# Tuning a minibinder against a PadR-family transcription regulator

The target is a transcription regulator PadR N-terminal domain-containing protein, and the starting design is a 67-residue helical minibinder.

Target sequence: MKRNKHLPLTETTYYILLALFEEAHGYAIMQKVEEMSGGDVRIAAGTMYGAIENLLKQKWIKSIPSDDRRRKVYIITETGKEIVELETNRLRKLLNTANQLGFGGDSYDKV

Starting design: SPPYEGISEEGLEDMYYAVLEIMEDAGVSDETIDEYKRLAQKYKDAKDYAMYLRVSEKYEAAADALQ

The predicted pose of the binder on its target:
């Protein structure tokens, strides 16, 4: 199976997509990413909107109608969910390799 | 077309409103919020998107420091 040409995702892109499994506006996305990452990832607004622009062009997210015209609301698309699944599988393979070498909390024989 | 570093004018405006929300939630004074609005508008009017982004980053960082 060939790797998707859009992978790997940046960590920022991956977190933004995860945050948008439920609809959210820009500031809410930033808050969700910080919370999900345990404080390890704090996205600046400019970086986040640069990523949003790319995700919209790829059609991995879409804007949806909202009552507050100054708070555009986004949600992940089915194509975006497919990309998240592919990246998650890529990361799982990396973790499995590390586990075989004795890292990551699970022990395996190294044969 | 994006006018600066892959962000469209619409994206920069959306960013601007997000920075305002961050500043309001952080408890930034009305005086400081008004100064950001003035500077952001000045740079937007001049189509100086590099400075528009930089001033937004500066005020966002200052708001973050209050939390």
């Amino acid at each position: 199976m060939k790797r998707n040409k859009h992978l790997p995702l940046t960590e920022t892109t991956y977190y933004i997509l995860l945050a948008l499994f439920e609809e959210a506006h820009g500031y809410a996305i930033m808050q969700k990413v910080e919370e999900m990452s345990g404080g390890d990832v704090r996205i600046a607004a400019g970086t986040m909107y640069g990523a949003i622009e790319n995700l919209l062009k790829q059609k991995w997210i879409k804007s949806i109608p909202s009552d507050d015209r100054r708070r555009k609301v986004y949600i992940i698309t089915e194509t975006g969910k497919e990309i998240v699944e592919l990246e998650t599988n890529r990361l799982r393979k990396l973790l499995n390799t590390a586990n075989q070498l004795g890292f990551g909390g699970d022990s395996y024989d190294k044969v | 077309s994006p006018p600066y570093e892959g962000i469209s004018e619409e994206g920069l405006e959306d960013m601007y409103y997000a920075v305002l929300e961050i500043m309001e939630d952080a408890g930034v004074s009305d005086e400081t919020i008004d100064e950001y609005k003035r500077l952001a508008q000045k740079y937007k009017d001049a189509k100086d998107y590099a400075m528009y982004l930089r001033v937004s980053e500066k005020y966002e960082a200052a708001a973050d420091a209050l939390q």

All structures and binding effects described here come from computational prediction, not from experiments.

The binder rests mainly on its first helix. Its Asp14, Met15 and Ala18 gather around target Tyr49, while its Glu21, Ile22 and Asp25 lie against target Tyr27. Salt bridges join binder Glu10 and Asp14 to target Lys72, and binder Glu21 to target Arg71. In the preceding loop, binder Ile7 touches target Gly50 and binder Ser8 hydrogen-bonds to target Glu53. From the third helix, binder Glu60 meets target Ala44 and Ala45, and binder Asp64 pairs with target Arg42. Each round makes a substitution in the incumbent, the best design so far.

Round 1. S8H, applied to this binder, is predicted to yield a looser binder. The loop serine hydrogen-bonds to target Glu53, whereas histidine only leans against it, and binder Asp14 loses its salt bridge to target Lys72. A small hydroxyl probably suits this carboxylate better than a ring does, and Ser8 stays.

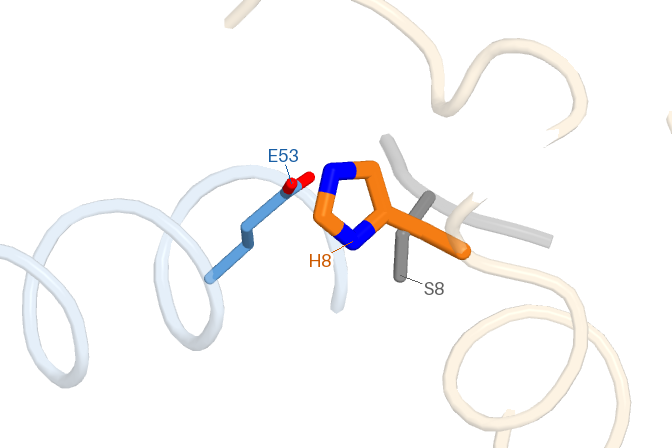
S8H beside target Glu53, with the old side chain in gray, the new one in orange and the target in blue. Only one of the repeated predictions is pictured each time, with dashes for its possible hydrogen bonds; the text goes by what most predictions agree on, which may be fewer bonds.

Round 2. With L53I applied, predicted binding is reduced. Leucine, in the binder's third helix, only grazes target Gly46, and isoleucine makes no lasting contact. The contacts explain little, though a beta-branched residue may sit less comfortably in the helix. Leu53 is retained.

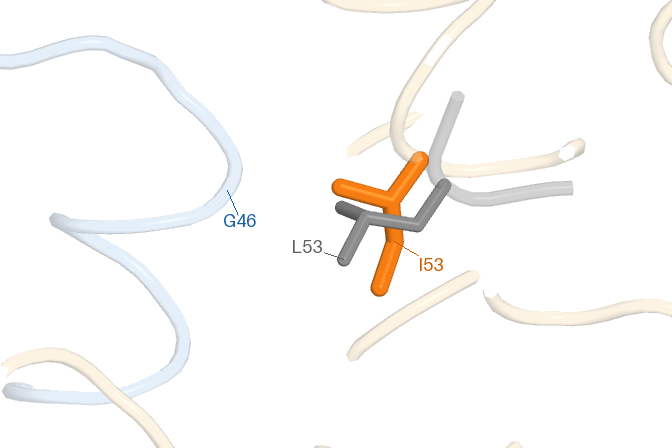
L53I shown with target Gly46.

Round 3. Once G6H is made, the modelled interaction is about as strong as the incumbent's. Either residue in this binder loop merely brushes target Glu53. A new hydrogen bond from binder Tyr17 to target Arg69 brings no clear benefit, so the substitution is not kept.

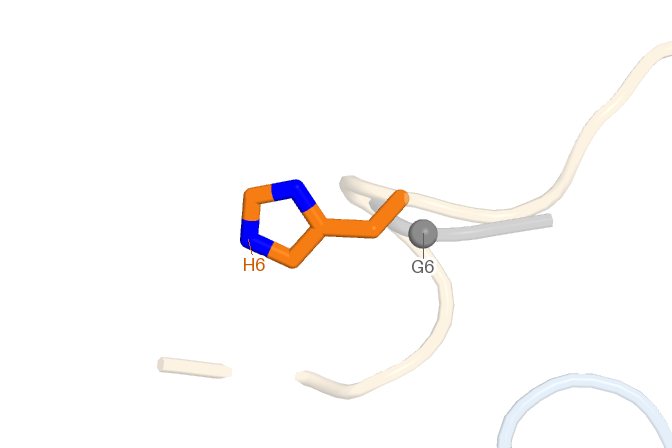
G6H, with no target residue near enough to draw.

Round 4. E21D is predicted to yield a tighter binder. The shorter acid in the first helix gives up a hydrogen bond to target His25, but stays against Tyr27 and now pairs with both Arg70 and Arg71. Binder Glu24 also gains a salt bridge to target Arg70, and binder Ile7 reaches target Tyr49. Better charge pairing with the adjacent arginines is the likely reason, and this design becomes the incumbent.

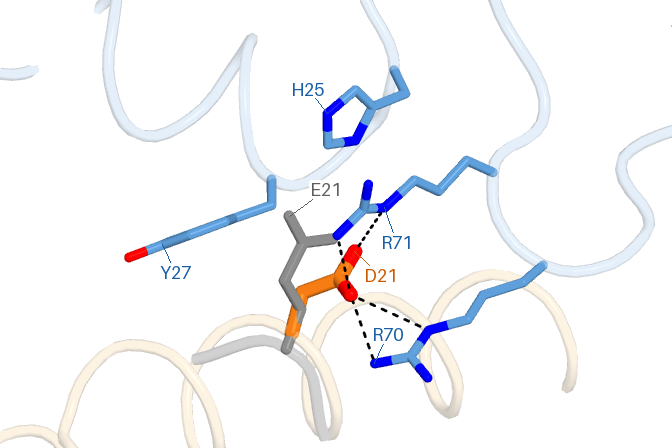
E21D among target His25, Tyr27, Arg70 and Arg71.

Round 5. With E24L applied, binding is expected to be greatly reduced. Leucine cannot form the salt bridge that this first-helix glutamate makes with target Arg70. That loss may be responsible, but the variant cannot be placed reliably on the target, so its contacts are unknown. Glu24 stays.

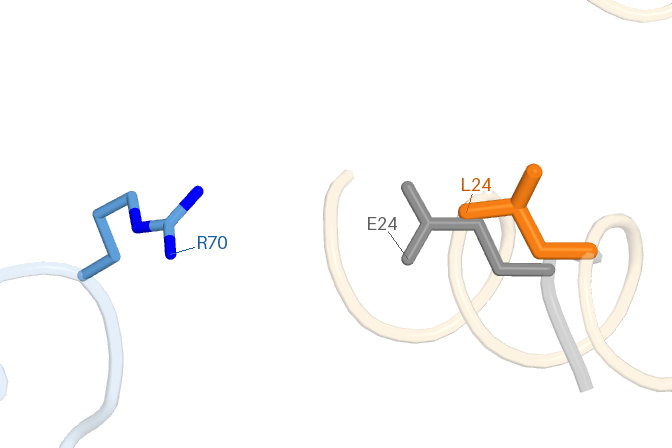
E24L shown with target Arg70.

Round 6. Once E13Q is made, the computed interaction is essentially preserved. Neither glutamate nor glutamine at this first-helix position holds a steady contact with the target here, which may be why removing the charge matters little. The incumbent is unchanged.

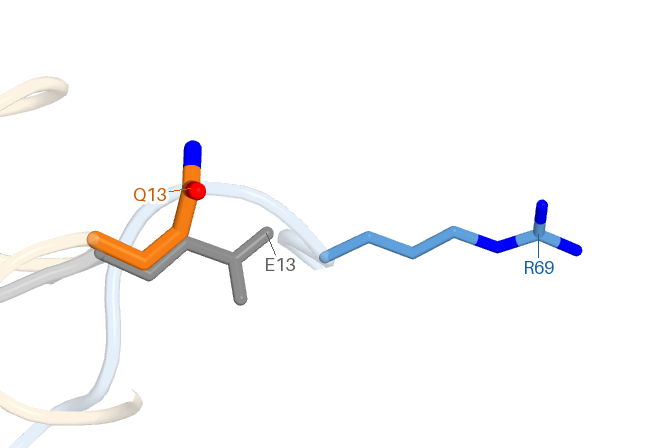
E13Q shown with target Arg69.

Round 7. A18T, applied to the incumbent, yields a tighter binder in the prediction. Alanine touches only target Tyr49; threonine hydrogen-bonds to it and also reaches Tyr27. One helical turn away, binder Asp14 trades its salt bridge with target Lys72 for hydrogen bonds to Tyr49 and the Lys72 backbone, while binder Asp21 loses its pairing with target Arg70. Threonine's methyl and hydroxyl plausibly suit tyrosines, which offer both a nonpolar ring and a polar tip. A18T is carried forward with E21D.

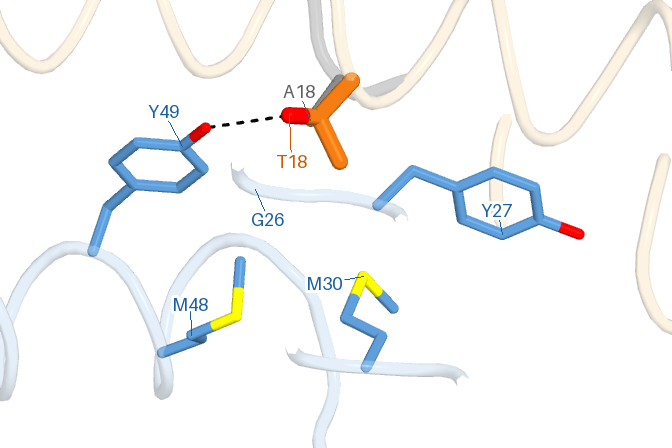
A18T among target Gly26, Tyr27, Met30, Met48 and Tyr49.

Round 8. With D45K applied, predicted binding is roughly maintained. The position lies in the binder's second helix and engages the target with neither side chain, so even a charge reversal appears tolerable. It is not adopted.

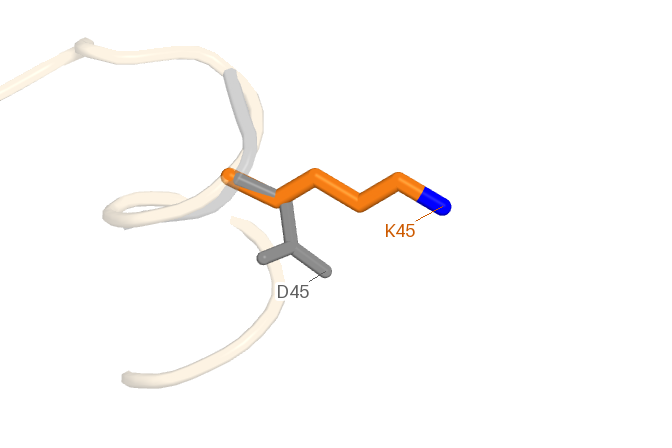
D45K, with no target residue within drawing range.

Round 9. Once D14F is made, the modelled interaction is severely undermined. Binder Asp14 hydrogen-bonds to target Tyr49, Tyr74 and the Lys72 backbone. Phenylalanine instead presses against target Gly26, Met48, Tyr49, Ile52 and Tyr74, and binder Thr18 loses its hold on Tyr49. The added nonpolar contact apparently cannot replace the polar network, and Asp14 remains.

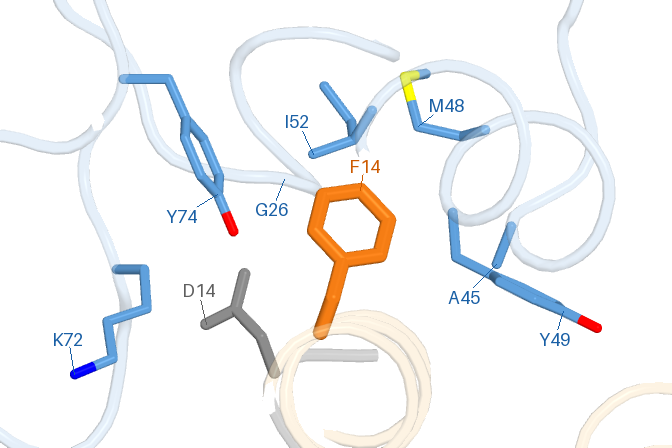
D14F with target residues including Met48, Tyr49, Ile52, Lys72 and Tyr74.

Round 10. E60R is predicted to yield a looser binder. The third-helix glutamate rests on target Ala44 and Ala45 and hydrogen-bonds to the Ala45 backbone. Arginine bonds to the target's Ile43 backbone instead and brings a positive charge close to Arg42. Repulsion and the lost fit probably both contribute, and the substitution is dropped.

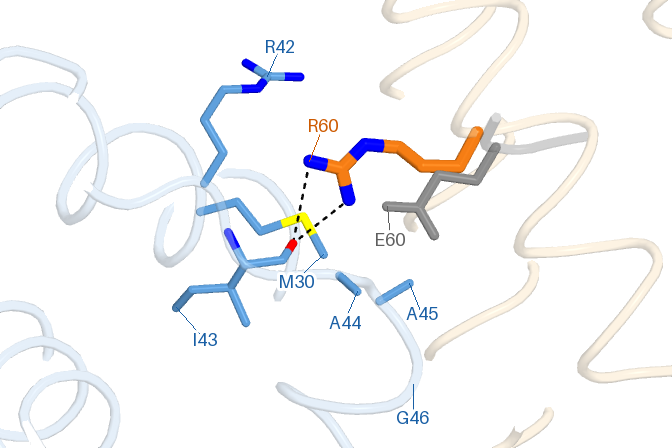
E60R with target residues including Arg42, Ile43, Ala44 and Ala45.

Round 11. With D64V applied, computed binding is sharply reduced. The third helix loses its salt bridge to target Arg42, and valine finds no stable partner. Binder Glu60 slips off target Ala44 while binder Glu35 moves onto it, suggesting that Asp64 helps set how the binder sits. The incumbent stands.

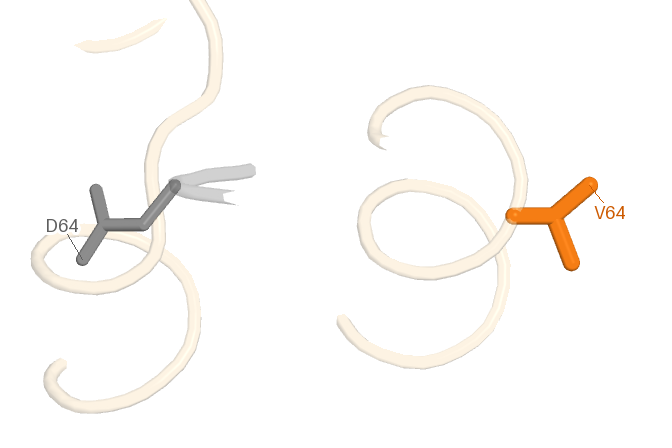
D64V, with the old binder laid onto the new pose and no target residue close enough to draw.

Round 12. Once D14L is made, the predicted interaction is greatly weakened. Leucine contacts target Met48, Tyr49 and Ile52 but makes none of the aspartate's hydrogen bonds, and binder Thr18 again parts from target Tyr49. Since a smaller hydrophobe fares like phenylalanine, lost polarity seems a better explanation than ring size. Asp14 is kept.

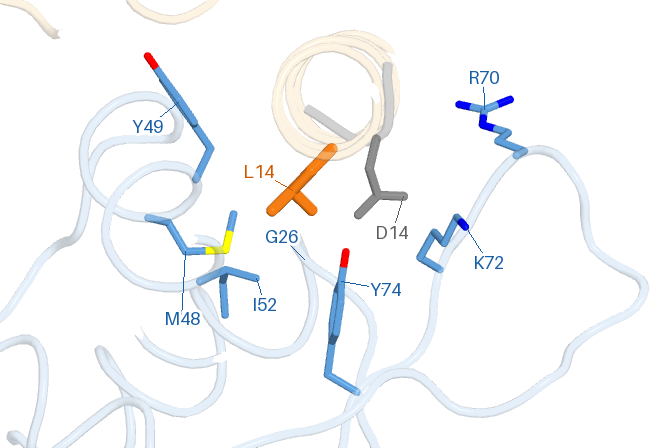
D14L with target residues including Met48, Tyr49, Ile52 and Lys72.

Round 13. D14Y, applied to the incumbent, is expected to yield a looser binder. Tyrosine lies against target Gly26, Tyr49 and Ile52, and the binder shifts, pulling its Ile7 off target Tyr49 and Gly50. New polar contacts, including a salt bridge from binder Glu13 to target Arg69, may explain why the setback is milder than with phenylalanine or leucine. The incumbent holds.

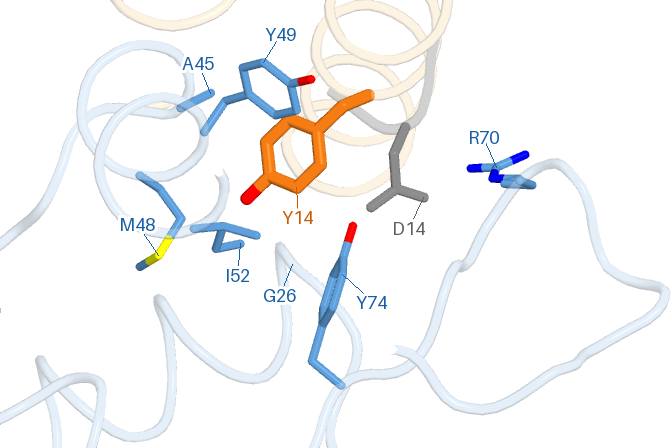
D14Y with target residues including Gly26, Tyr49 and Ile52.

Round 14. With D64A applied, modelled binding falls steeply. As with valine, the salt bridge to target Arg42 disappears and binder Glu35 moves in, while binder Glu60 now leaves both target Ala44 and Ala45. Alanine is small and favors helices, so the missing carboxylate is the likeliest common cause. Asp64 stays.

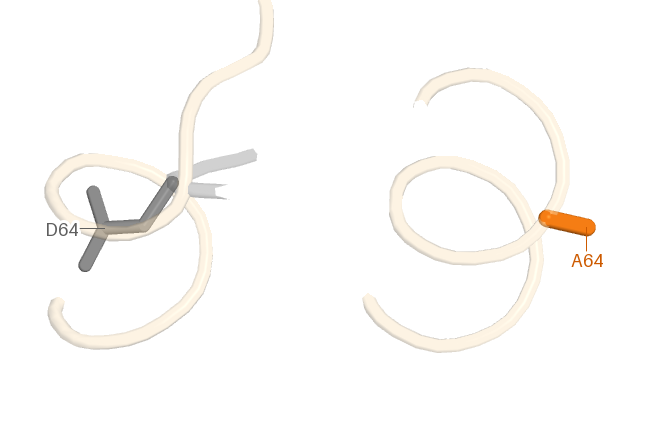
D64A, with the old binder overlaid on the new pose and no target residue near enough to show.

Round 15. Once I7L is made, the predicted interaction is strengthened. The loop leucine keeps contact with target Tyr49 and lets go of Gly50. Binder Gly11 gains a backbone hydrogen bond to target Glu53, binder Met15 regains target Gly46, and binder Asp14 exchanges hydrogen bonds for a salt bridge with target Lys72. The differently branched side chain may let the start of the first helix settle better. I7L joins the incumbent.

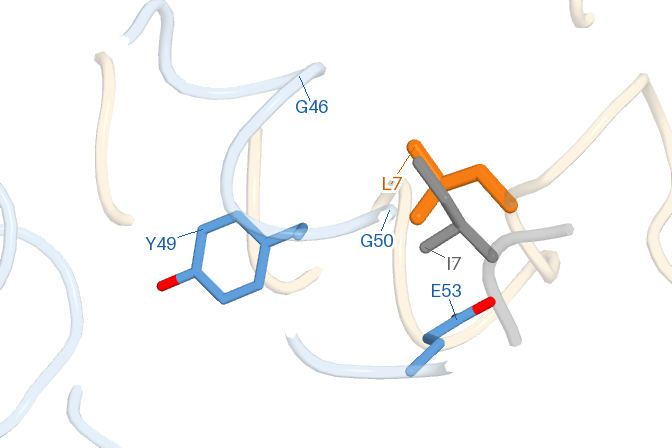
I7L among target Gly46, Tyr49, Gly50 and Glu53.

Round 16. D14L, applied to this new incumbent, is predicted to yield a much looser binder. Leucine touches target Met48, Tyr49, Ile52 and Tyr74, but target Lys72 loses its salt bridges to both binder Asp14 and Glu10. Binder Thr18 also loses its hydrogen bond to target Tyr49. The aspartate seems necessary in either bonding arrangement and is retained.

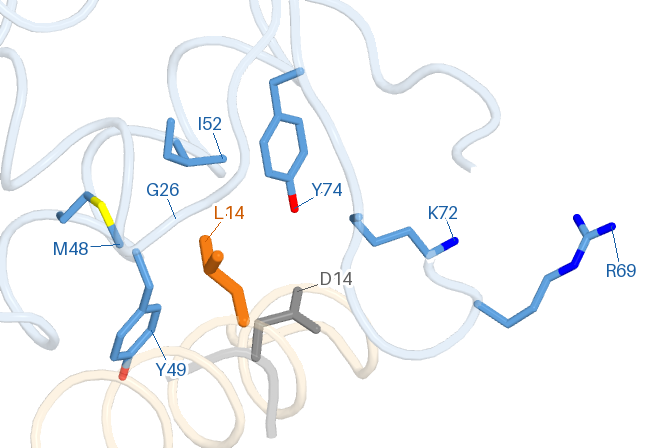
D14L with target residues including Met48, Tyr49, Ile52, Lys72 and Tyr74.

Round 17. With M15W applied, binding is expected to be reduced. Tryptophan covers the same target residues as the first-helix methionine: Ala45, Gly46 and Tyr49. Although binder Asp14 recovers hydrogen bonds, it and Asp21 lose their salt bridges to target Lys72 and Arg70, respectively. The rigid ring may nudge the helix without reaching any new partner, and Met15 stays.

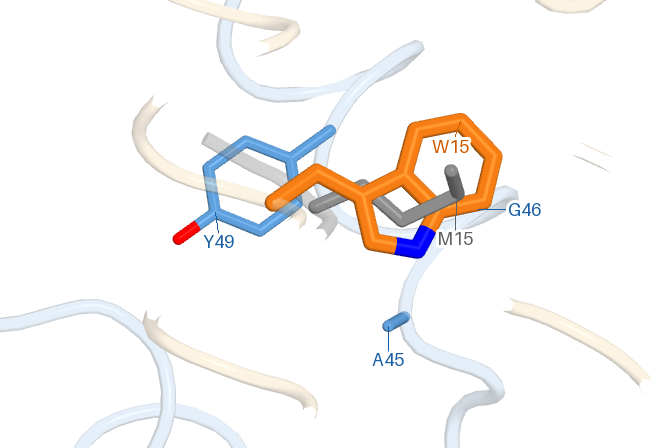
M15W against target Ala45, Gly46 and Tyr49.

Round 18. Once G11T is made, the computed interaction is undermined. Glycine in the first helix bonds to target Glu53 through its backbone; threonine also bonds to Glu53 and touches Tyr49. However, binder Leu7 comes off target Tyr49 and binder Met15 off target Gly46, suggesting that the added side chain crowds this spot. Gly11 is kept.

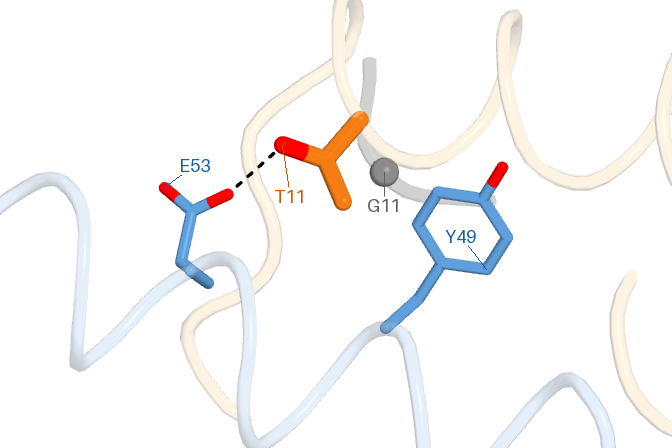
G11T beside target Tyr49 and Glu53.

Round 19. E60Q yields a looser binder in the prediction. Glutamine still touches target Ala44 and hydrogen-bonds to the Ala45 backbone, adding a bond to the Ile43 backbone, but no longer nestles against Ala45. Both glutamine and arginine sacrifice that fit and a negative charge near target Arg42, either of which could matter. Glu60 remains.

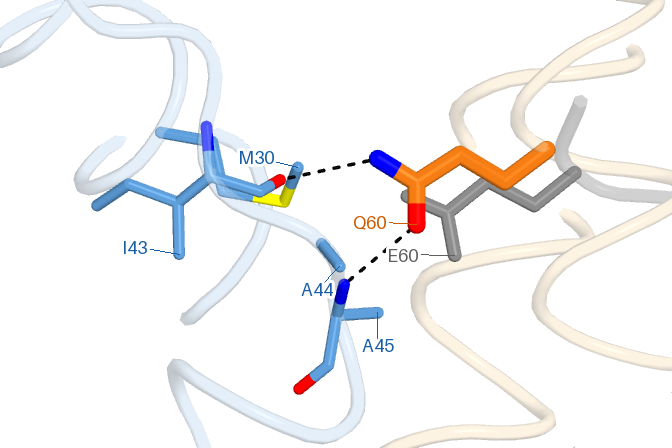
E60Q among target Met30, Ile43, Ala44 and Ala45.

The best design overall is I7L+A18T+E21D. It is predicted to bind far better than the starting design, and its interface is modelled with confidence.

Final design: SPPYEGLSEEGLEDMYYTVLDIMEDAGVSDETIDEYKRLAQKYKDAKDYAMYLRVSEKYEAAADALQ

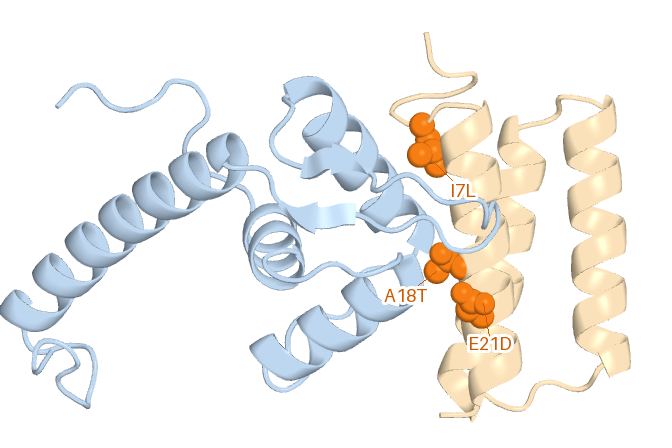
The final complex, with the target in pale blue, the binder in pale orange and the side chains of I7L+A18T+E21D as orange spheres.

The predictions favor a binder that meets this target's basic loops with acids. Binder Glu10 and Asp14 pair with target Lys72, binder Asp21 with target Arg70 and Arg71, binder Glu24 with target Arg70, and binder Asp64 with target Arg42. At binder position 60, facing target Ala44 and Ala45, glutamate is preferred to glutamine or arginine.

Around target Tyr27 and Tyr49, the predictions favor modest, well-fitted side chains: the binder's Leu7, flexible Met15 and hydrogen-bonding Thr18, accompanied by the untested Ile22 and Asp25. Facing target Glu53, they favor the small binder residues Ser8 and Gly11. The substitutions tried at binder positions 6, 13 and 45 make little difference. The changes to avoid are added bulk at binder positions 8, 11 and 15, isoleucine at 53 and, above all, hydrophobic replacements for Asp14, Glu24 or Asp64, which weaken predicted binding even where the new side chain touches more of the target.